Researcher: How does the starting antibody Fv sit on its target, bacterial ureidoglycolate hydrolase?

Target: MKLVVRSLEQEIFKPFGRVLEPWSQEIPEVTEPGAFDFFVLFKESATSWQVGYLEQKADAFCRLECHPNTPEVFVPLKGESVIVLANTPVQQGQITAFRLDKPVVLNCGVWHGVISLDGLSEILIVENSDVIDEYFDLEKPIDVSVLG

Starting design: VH: EVQLQQSGPELVQPGASVKISCKTSGYDFAINTLHWVKQSHGKSLEWIGGILFGSGSTSYKQSFKDKATLTVDKSSSTAYMELNSLTSEDSAVYYCATIQTDYWGQGTLVTVSA VL: DILLTQSPAILSVSPGERVSFSCRASQSVDFYMHWFQQRINGSPRLLIEYISNLASGIPSRFSGSGSGTDFTLTINSVESEDIADYYCQQRTGRRATFGSGTKLEIK

The predicted pose of the binder on its target:
Amino acid sequence: MKLVVRSLEQEIFKPFGRVLEPWSQEIPEVTEPGAFDFFVLFKESATSWQVGYLEQKADAFCRLECHPNTPEVFVPLKGESVIVLANTPVQQGQITAFRLDKPVVLNCGVWHGVISLDGLSEILIVENSDVIDEYFDLEKPIDVSVLG
Amino acid sequence: EVQLQQSGPELVQPGASVKISCKTSGYDFAINTLHWVKQSHGKSLEWIGGILFGSGSTSYKQSFKDKATLTVDKSSSTAYMELNSLTSEDSAVYYCATIQTDYWGQGTLVTVSA
Amino acid sequence: DILLTQSPAILSVSPGERVSFSCRASQSVDFYMHWFQQRINGSPRLLIEYISNLASGIPSRFSGSGSGTDFTLTINSVESEDIADYYCQQRTGRRATFGSGTKLEIK
């Protein structure tokens, strides 16, 4: 199976969440002409939240994870990464890959895995502090040999 | 057809530098690490370092940090390894490879005259 | 860095025999263990990835096993075309280490 690594474009990413950048026609929440435009890109109630710092060193992974009840924000800071995503049981090859070069938020229940292309990727994670993890073991590890 | 085509053999004097090229074609290597591997005559393979083709980010085996410099020219789809301050211990065949995808260059023989 | 020790250095067997190659890592390498074949005057080629997964085009007589620090490549019934050097390799991130190698000879 060969997975095409896609660019982060909202139209393609929409089944998995949101690319955290303003759309070309999006109206700012607050604007001060000549000074700034402020956009609210994602908004959700949470009792508590946390900010994590992911040092991703692996270039392969043997399982996917999901968070059934909470979204997860990935903010790439440094290094080159690919994020692999699925919405449904992954046994049938329903996996999509994106270059993780812009911030994203994943919907609840999206299966995901991350690889670093350059040995260390640094990603800020914003999520609920009461996150629940579920795992799916892959028959064979996913790495760049299956990406296109 | 996917190819990693390396530059030809080098005969050099001790103390000199040499720059080996590895031209890629037939595949988009942007997300691949291009590795360099040393093999002295009759001896095992020794990893030198790797460079992410798309970004130029590098990693080196500690013993080669002061010996080898890896670069990429994306416009020509070519990776380079420069070896400095050559001694007879540097005489070897040098391979470039995208090891995860199992593409290997043909090897470049470097001979440092004693 | 991780040290990979292969034993023995030379295996000499008759055609049709079962042969096993040993690779020991200086620390646990999880599933990041691979095997390569190098024929005389050739570049290396991948045989087994991630301990036990046969690479594309590799005959089913090749298999891999192991865990933690101890790994084995097996050829169930050696053929003359299998004359080569065999290397284990640990790879994670952009770093790699090759084992010392085992030469396979046919009697």

Modeller: The structures and outcomes here are all computed, and none is measured. Numbering is sequential along each chain, and residues without a chain label belong to the target. The heavy chain lies against Leu117, Asp118 and Val144, while the light chain covers the loops around Ala60 and Pro141. Light-chain Tyr50 hydrogen-bonds to Asp143, and light-chain Glu49 forms a salt bridge with Lys140.

Researcher: Take heavy-chain p.Ile31Leu with light-chain p.Thr92Leu. The CDR-H1 isoleucine rests on Leu117, Val144 and Leu147; the CDR-L3 threonine grazes Asp59.

Modeller: This candidate ranks better and becomes the working design. Heavy-chain Leu31 meets Val5 and Leu117, light-chain Leu92 reaches Ala58, and heavy-chain Tyr27 moves its hydrogen bond from Leu147 to Lys2. The new nonpolar contacts may help, though neither change is isolated.

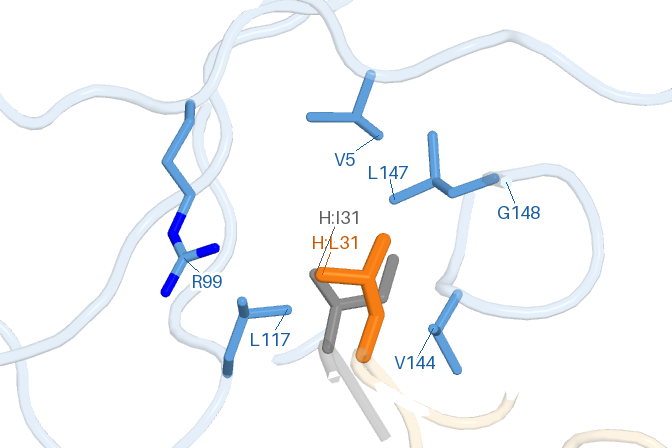
Heavy-chain p.Ile31Leu near Val5, Leu117 and Leu147, with the old side chain gray, the new orange and target residues blue. Only one of the repeated predictions is pictured each time, with dashes for its possible hydrogen bonds; some don't hold up in repeat predictions, and the text doesn't count them.

Researcher: What about heavy-chain p.Leu52Phe and light-chain p.Asn53Phe? The CDR-H2 leucine touches Leu117 and Asp118; the CDR-L2 asparagine skims Glu139, Lys140 and Pro141.

Modeller: The pair is predicted to boost binding, and both are carried forward. Heavy-chain Phe52 adds Glu80, and light-chain Phe53 settles against all three of its neighbours. Broad rings probably cover these loops more fully.

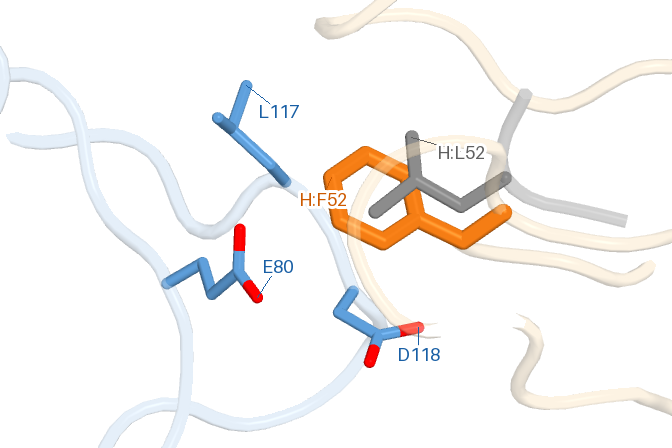
Heavy-chain p.Leu52Phe beside Glu80, Leu117 and Asp118.

Researcher: Consider heavy-chain p.Ser55His with light-chain p.Tyr50His, p.Leu92Arg and p.Gly93Met. The serine hydrogen-bonds to Asp118, the tyrosine to Asp143 while covering Ala60 and Pro141, and the glycine backbone to Asp59. The leucine touches Ala58.

Modeller: It ranks far worse. No reliable pose emerges, so the cause is unclear, although several hydrogen bonds are put at risk together.

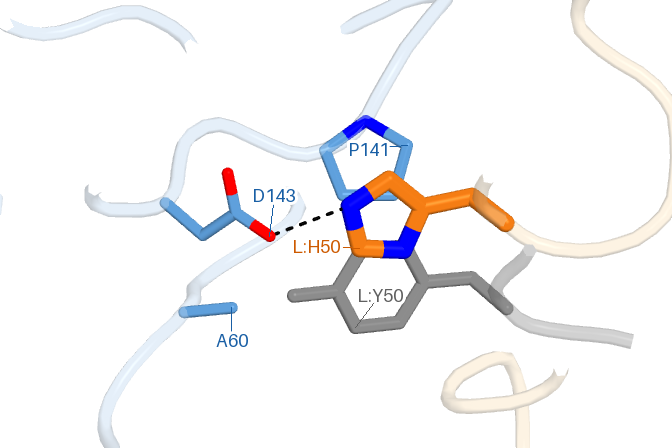
Light-chain p.Tyr50His with Ala60, Pro141 and Asp143.

Researcher: Heavy-chain p.Ser55Arg and p.Ser57Leu replace serines that both hydrogen-bond to Asp118. What happens?

Modeller: Predicted binding diminishes. The arginine forms salt bridges with Glu80 and Asp118, and the leucine leans on Asp118. However, CDR-L3 rearranges, losing its Ala58 contact and hydrogen bonds to Asp59 and Asp118 while gaining others. The new charge pairs apparently don't compensate.

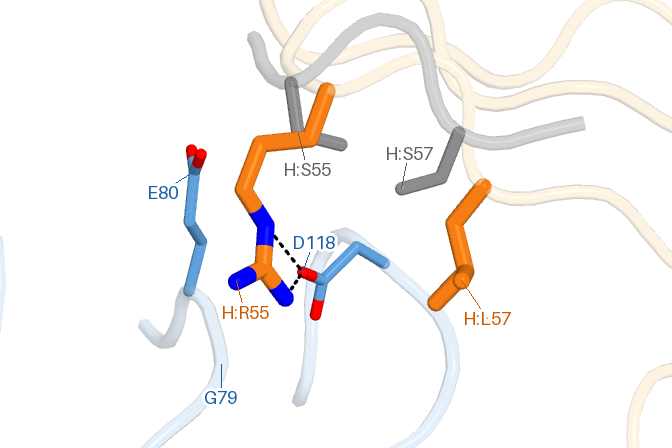
Heavy-chain p.Ser55Arg and p.Ser57Leu near Glu80 and Asp118.

Researcher: And light-chain p.Phe53Tyr with p.Gly93Ser? The ring lies along Glu139 to Pro141, and the glycine bonds to Asp59.

Modeller: The ranking is about level, so neither is adopted. Tyrosine keeps the packing and adds a hydrogen bond to the Glu139 backbone; serine bonds to the Lys57 backbone instead and touches Gly119. Either ring seems adequate.

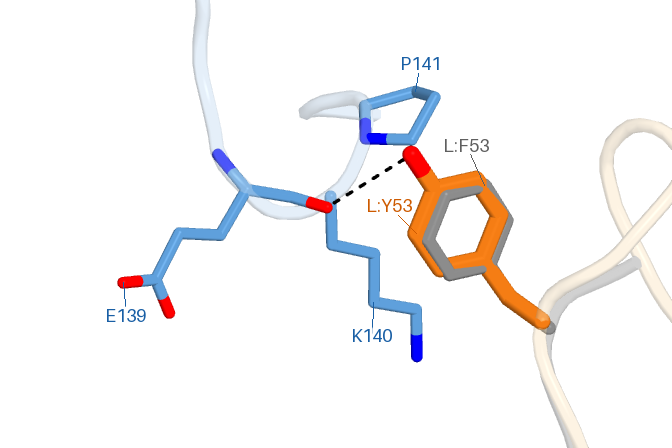
Light-chain p.Phe53Tyr beside Glu139, Lys140 and Pro141.

Researcher: Suppose we combine heavy-chain p.Leu31Ser, p.Thr33Ile and p.Phe52Val with light-chain p.Phe31Trp. The leucine touches Val5 and Leu117, and the threonine brushes Leu117. The heavy-chain ring spans Glu80, Leu117 and Asp118, the light-chain ring Ala60 and Pro141.

Modeller: That candidate ranks far worse, and the pose shifts. Serine meets Glu80 and Leu117, isoleucine and valine only Asp118, and tryptophan Phe61, Cys62 and Pro141. CDR-H3 loses its packing on Val144 and Ser145. Shrinking two hydrophobic side chains while enlarging another may unseat the Fv.

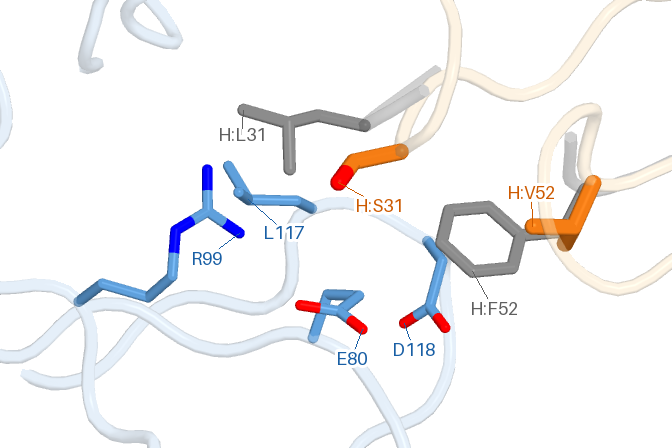
Heavy-chain p.Leu31Ser and p.Phe52Val near Glu80, Leu117 and Asp118, with the old binder laid onto the new pose.

Researcher: How about heavy-chain p.Leu31Val and p.Asn32Ser with light-chain p.Tyr50His and p.Phe53Val? The leucine sits on Val5 and Leu117, the asparagine grazes Val144, and the rings flank Pro141.

Modeller: A large drop in binding is predicted, with no trustworthy pose. Every side chain shrinks, which may strip away too much packing.

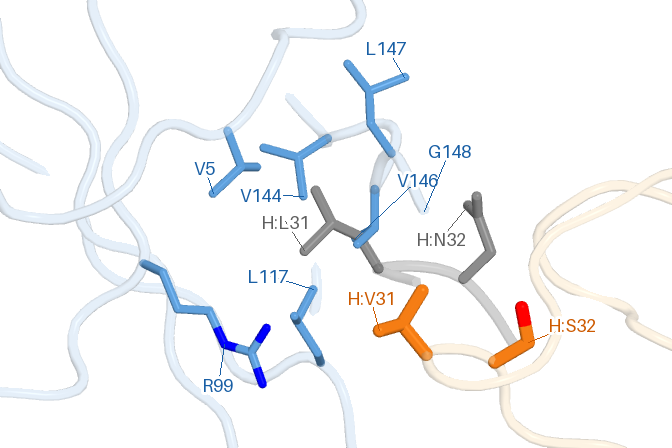
Heavy-chain p.Leu31Val and p.Asn32Ser near Val5, Leu117 and Val144.

Researcher: Heavy-chain p.Leu31Met and p.Phe52Met alter two residues that share Leu117. How do they fare?

Modeller: They rank worse. Heavy-chain Met31 additionally reaches Leu147 and Gly148, but heavy-chain Met52 gives up Glu80, and CDR-L3 loses its Ala58 contact and its bond to Asp59. Flexible methionine may be a poor substitute for a rigid ring.

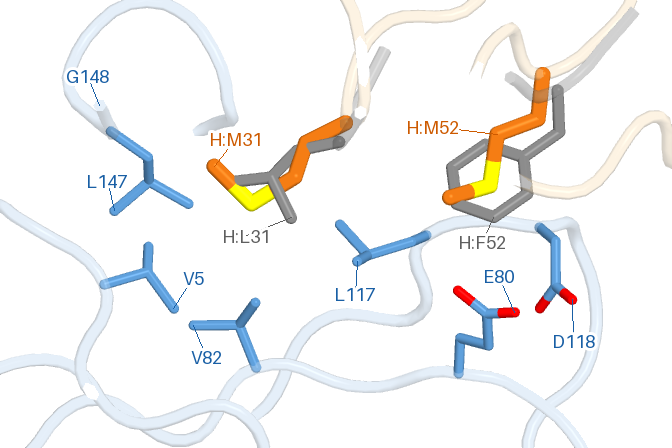
Heavy-chain p.Leu31Met and p.Phe52Met among Val5, Glu80, Leu117 and Leu147.

Researcher: Take heavy-chain p.Tyr27Gly and p.Phe52Asn with light-chain p.Phe31Tyr and p.Glu49Tyr. The tyrosine skims Lys2, Val144 and Leu147, the phenylalanines cover Leu117 and Pro141 respectively, and the framework glutamate pairs with Lys140.

Modeller: This ranks far worse and cannot be placed confidently. Removing two rings and a salt bridge could explain it, but blame can't be apportioned.

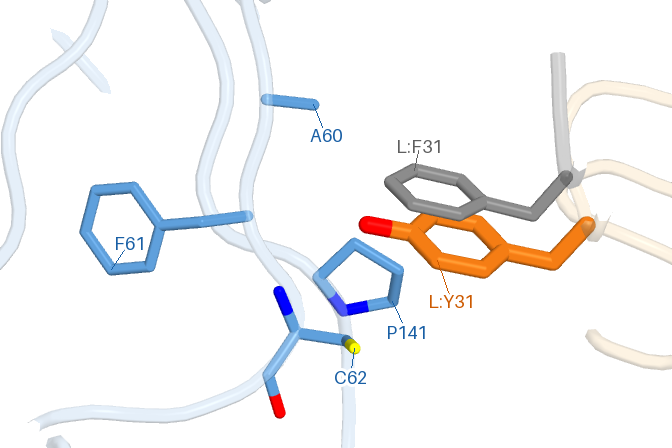
Light-chain p.Phe31Tyr with Ala60, Phe61, Cys62 and Pro141.

Researcher: What of light-chain p.Phe31Leu and p.Tyr32Ala in CDR-L1? The phenylalanine rests on Ala60 and Pro141; the tyrosine lightly touches Ala58 to Ala60.

Modeller: They are predicted to diminish binding greatly. Leucine holds only Cys62, and alanine makes no lasting contact. Without its rings, this loop probably leaves a gap against the target.

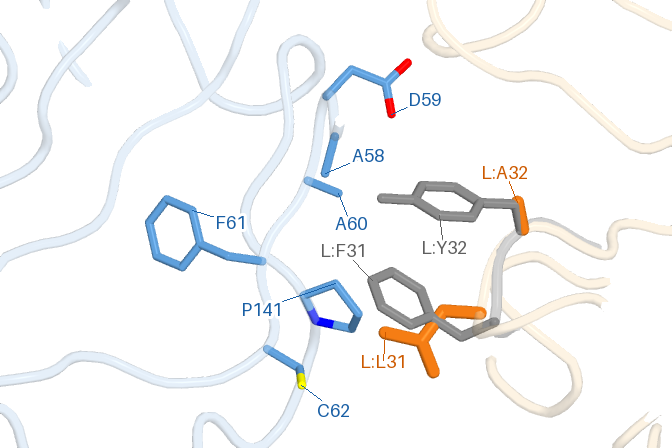
Light-chain p.Phe31Leu and p.Tyr32Ala near Ala58, Ala60, Cys62 and Pro141.

Researcher: And light-chain p.Phe53Arg with p.Leu92Met, where the originals contact Glu139 to Pro141 and Ala58 respectively?

Modeller: The candidate ranks worse. Arginine puts positive charge beside Lys140, which loses its salt bridge to light-chain Glu49, and methionine only grazes Lys57 to Asp59. Repulsion and looser packing may both contribute.

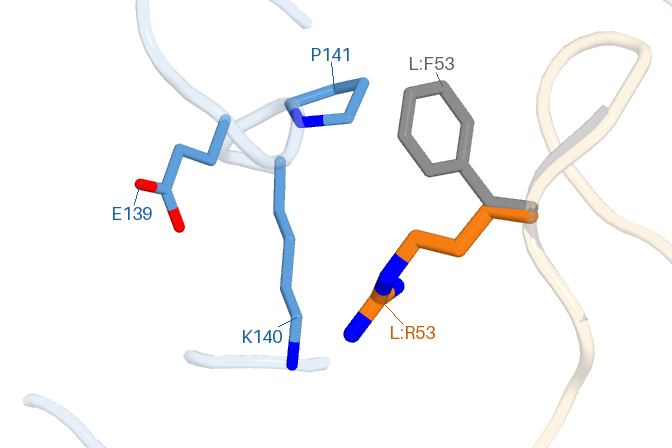
Light-chain p.Phe53Arg beside Glu139, Lys140 and Pro141.

Researcher: Consider heavy-chain p.Ser55Arg with light-chain p.Tyr50Lys. The originals hydrogen-bond to Asp118 and Asp143 respectively.

Modeller: Predicted binding falls sharply. Each forms a salt bridge with its aspartate, and lysine still touches Ala60 and Pro141, but neighbouring light-chain residues lose packing on Glu139, Lys140 and Pro141. The tyrosine ring may support that whole patch in a way charge cannot.

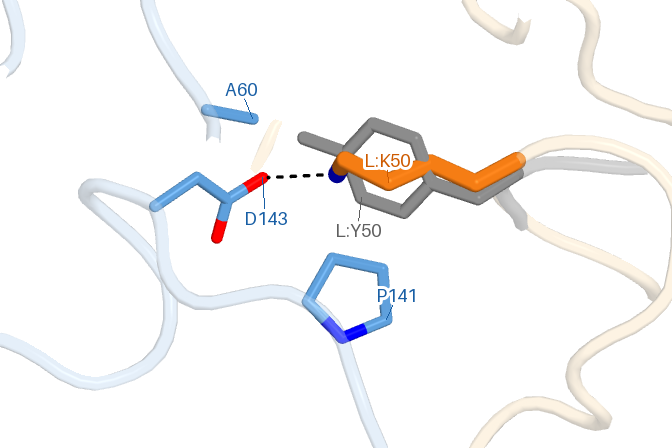
Light-chain p.Tyr50Lys beside Ala60, Pro141 and Asp143.

Researcher: What about heavy-chain p.Tyr27His, p.Ala30Lys and p.Asn32Val with light-chain p.Arg94Ile? The heavy-chain three touch little or nothing; the arginine has a hydrogen bond and salt bridge to Asp118.

Modeller: The ranking hardly moves, and the working design stands. Histidine and lysine stay clear of the target, valine grazes Val144, and isoleucine packs against Asp118. That salt bridge appears dispensable, at least in this combination.

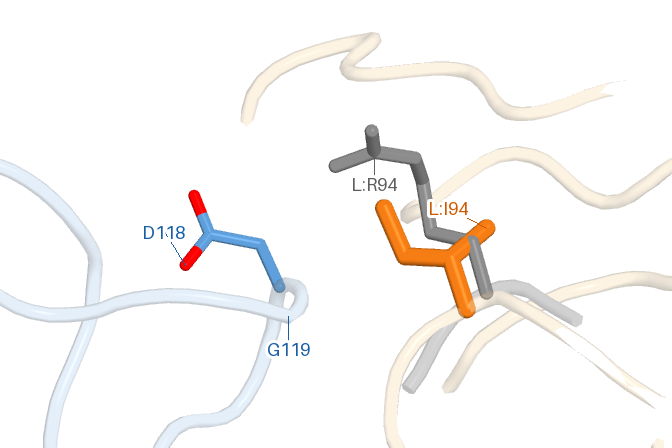
Light-chain p.Arg94Ile beside Asp118 and Gly119.

Researcher: Take heavy-chain p.Thr33Asn, p.Ser57Arg and p.Thr101Ile with light-chain p.Tyr32Phe. In order, the originals brush Leu117, hydrogen-bond to Asp118, rest on Ser145 and skim Ala58 to Ala60.

Modeller: This ranks better and becomes the working design. Asparagine hydrogen-bonds to the Leu117 backbone, while arginine pairs with Asp118 and bonds to the Leu120 backbone. The other two keep similar contacts, and heavy-chain Leu31 loses Leu117. The added polar bonds are plausible contributors, but no change is isolated.

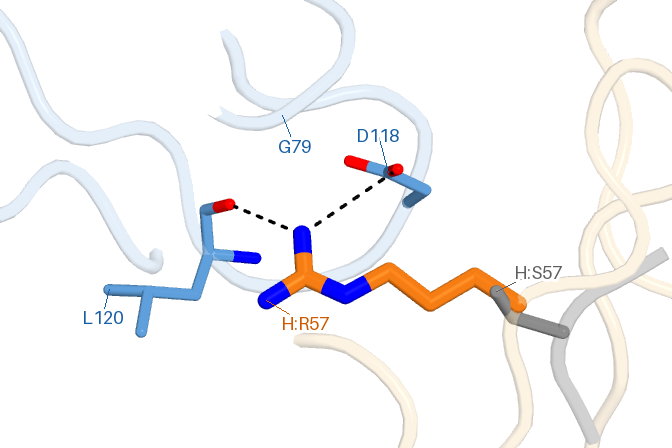
Heavy-chain p.Ser57Arg beside Asp118 and Leu120.

Researcher: How about heavy-chain p.Asn32His, p.Phe52Asn and p.Ser55Phe with light-chain p.Arg91Gly? The phenylalanine covers Glu80, Leu117 and Asp118. The asparagine grazes Val144, the serine Glu80 and Asp118, and the arginine Asp59.

Modeller: The set is predicted to diminish binding. Histidine packs against Val144, the new asparagine bonds to the Leu117 backbone, the new ring meets Glu80, Arg99 and Leu117, and glycine makes no contact. Heavy-chain Arg57 loses its Leu120 bond, so relocating the ring may disturb CDR-H2.

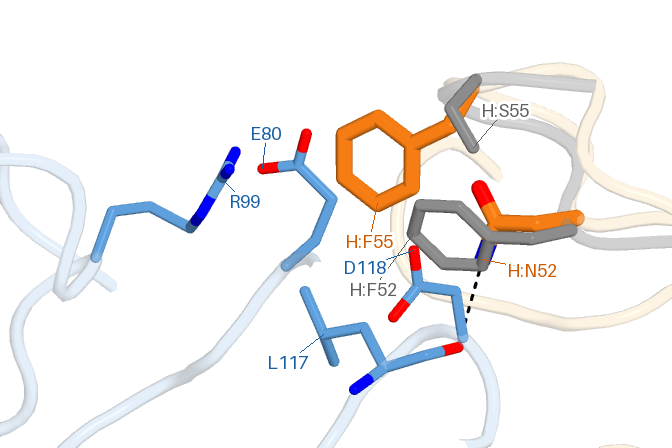
Heavy-chain p.Ser55Phe and p.Phe52Asn near Glu80, Arg99, Leu117 and Asp118.

Researcher: And heavy-chain p.Phe53Pro with light-chain p.Phe31Leu? The former ring has no steady target contact; the latter spans Ala60, Phe61, Cys62 and Pro141.

Modeller: It ranks worse. Leucine retains only Cys62 and Pro141, suggesting poorer coverage. Proline touches nothing, though it could alter the shape of CDR-H2.

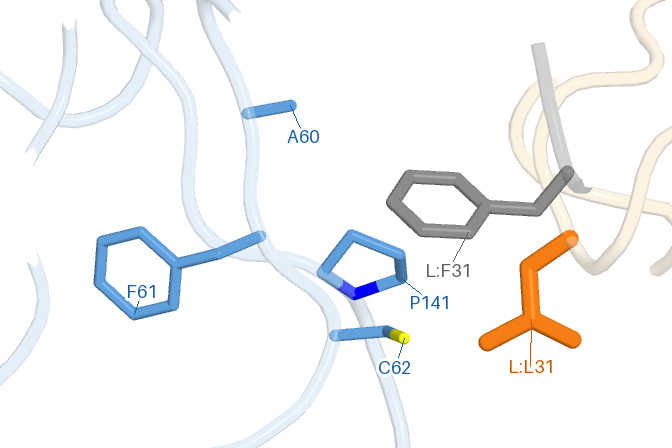
Light-chain p.Phe31Leu beside Ala60, Phe61, Cys62 and Pro141.

Researcher: Which design comes out best?

Modeller: The working design, carrying heavy-chain p.Ile31Leu, p.Thr33Asn, p.Leu52Phe, p.Ser57Arg and p.Thr101Ile, plus light-chain p.Tyr32Phe, p.Asn53Phe and p.Thr92Leu. It ranks far better than the start, with moderate confidence in its predicted interface.

Final design: VH: EVQLQQSGPELVQPGASVKISCKTSGYDFALNNLHWVKQSHGKSLEWIGGIFFGSGRTSYKQSFKDKATLTVDKSSSTAYMELNSLTSEDSAVYYCATIQIDYWGQGTLVTVSA VL: DILLTQSPAILSVSPGERVSFSCRASQSVDFFMHWFQQRINGSPRLLIEYISFLASGIPSRFSGSGSGTDFTLTINSVESEDIADYYCQQRLGRRATFGSGTKLEIK

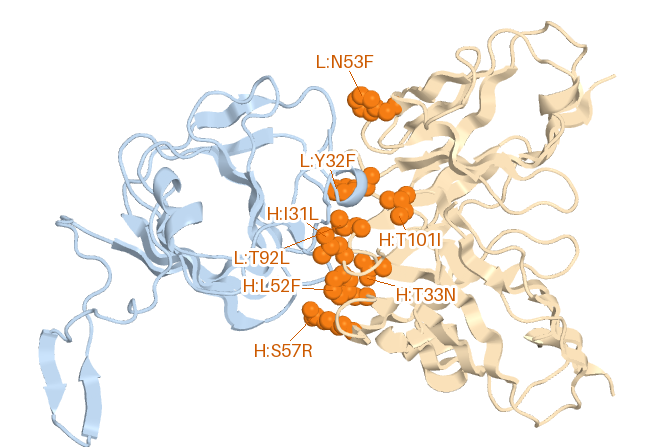
The whole final complex, target pale blue and binder pale orange, with side chains that differ from the start as orange spheres.

Researcher: So what does this target want?

Modeller: The predictions favor aromatic cover on two patches. Around Pro141, that means light-chain Phe31, Tyr50 with its bond to Asp143, and phenylalanine or tyrosine at light-chain position 53, with light-chain Glu49 facing Lys140. Around Leu117 and Asp118, it means heavy-chain Phe52, supported by polar bonds from heavy-chain Asn33 and Arg57. Leucines suit heavy-chain position 31 and light-chain position 92.

They disfavor swapping those rings for smaller or flexible side chains, putting positive charge beside Lys140, and enlarging heavy-chain Ser55, even to gain a salt bridge. Since the changes come in groups, each single-position preference remains an inference.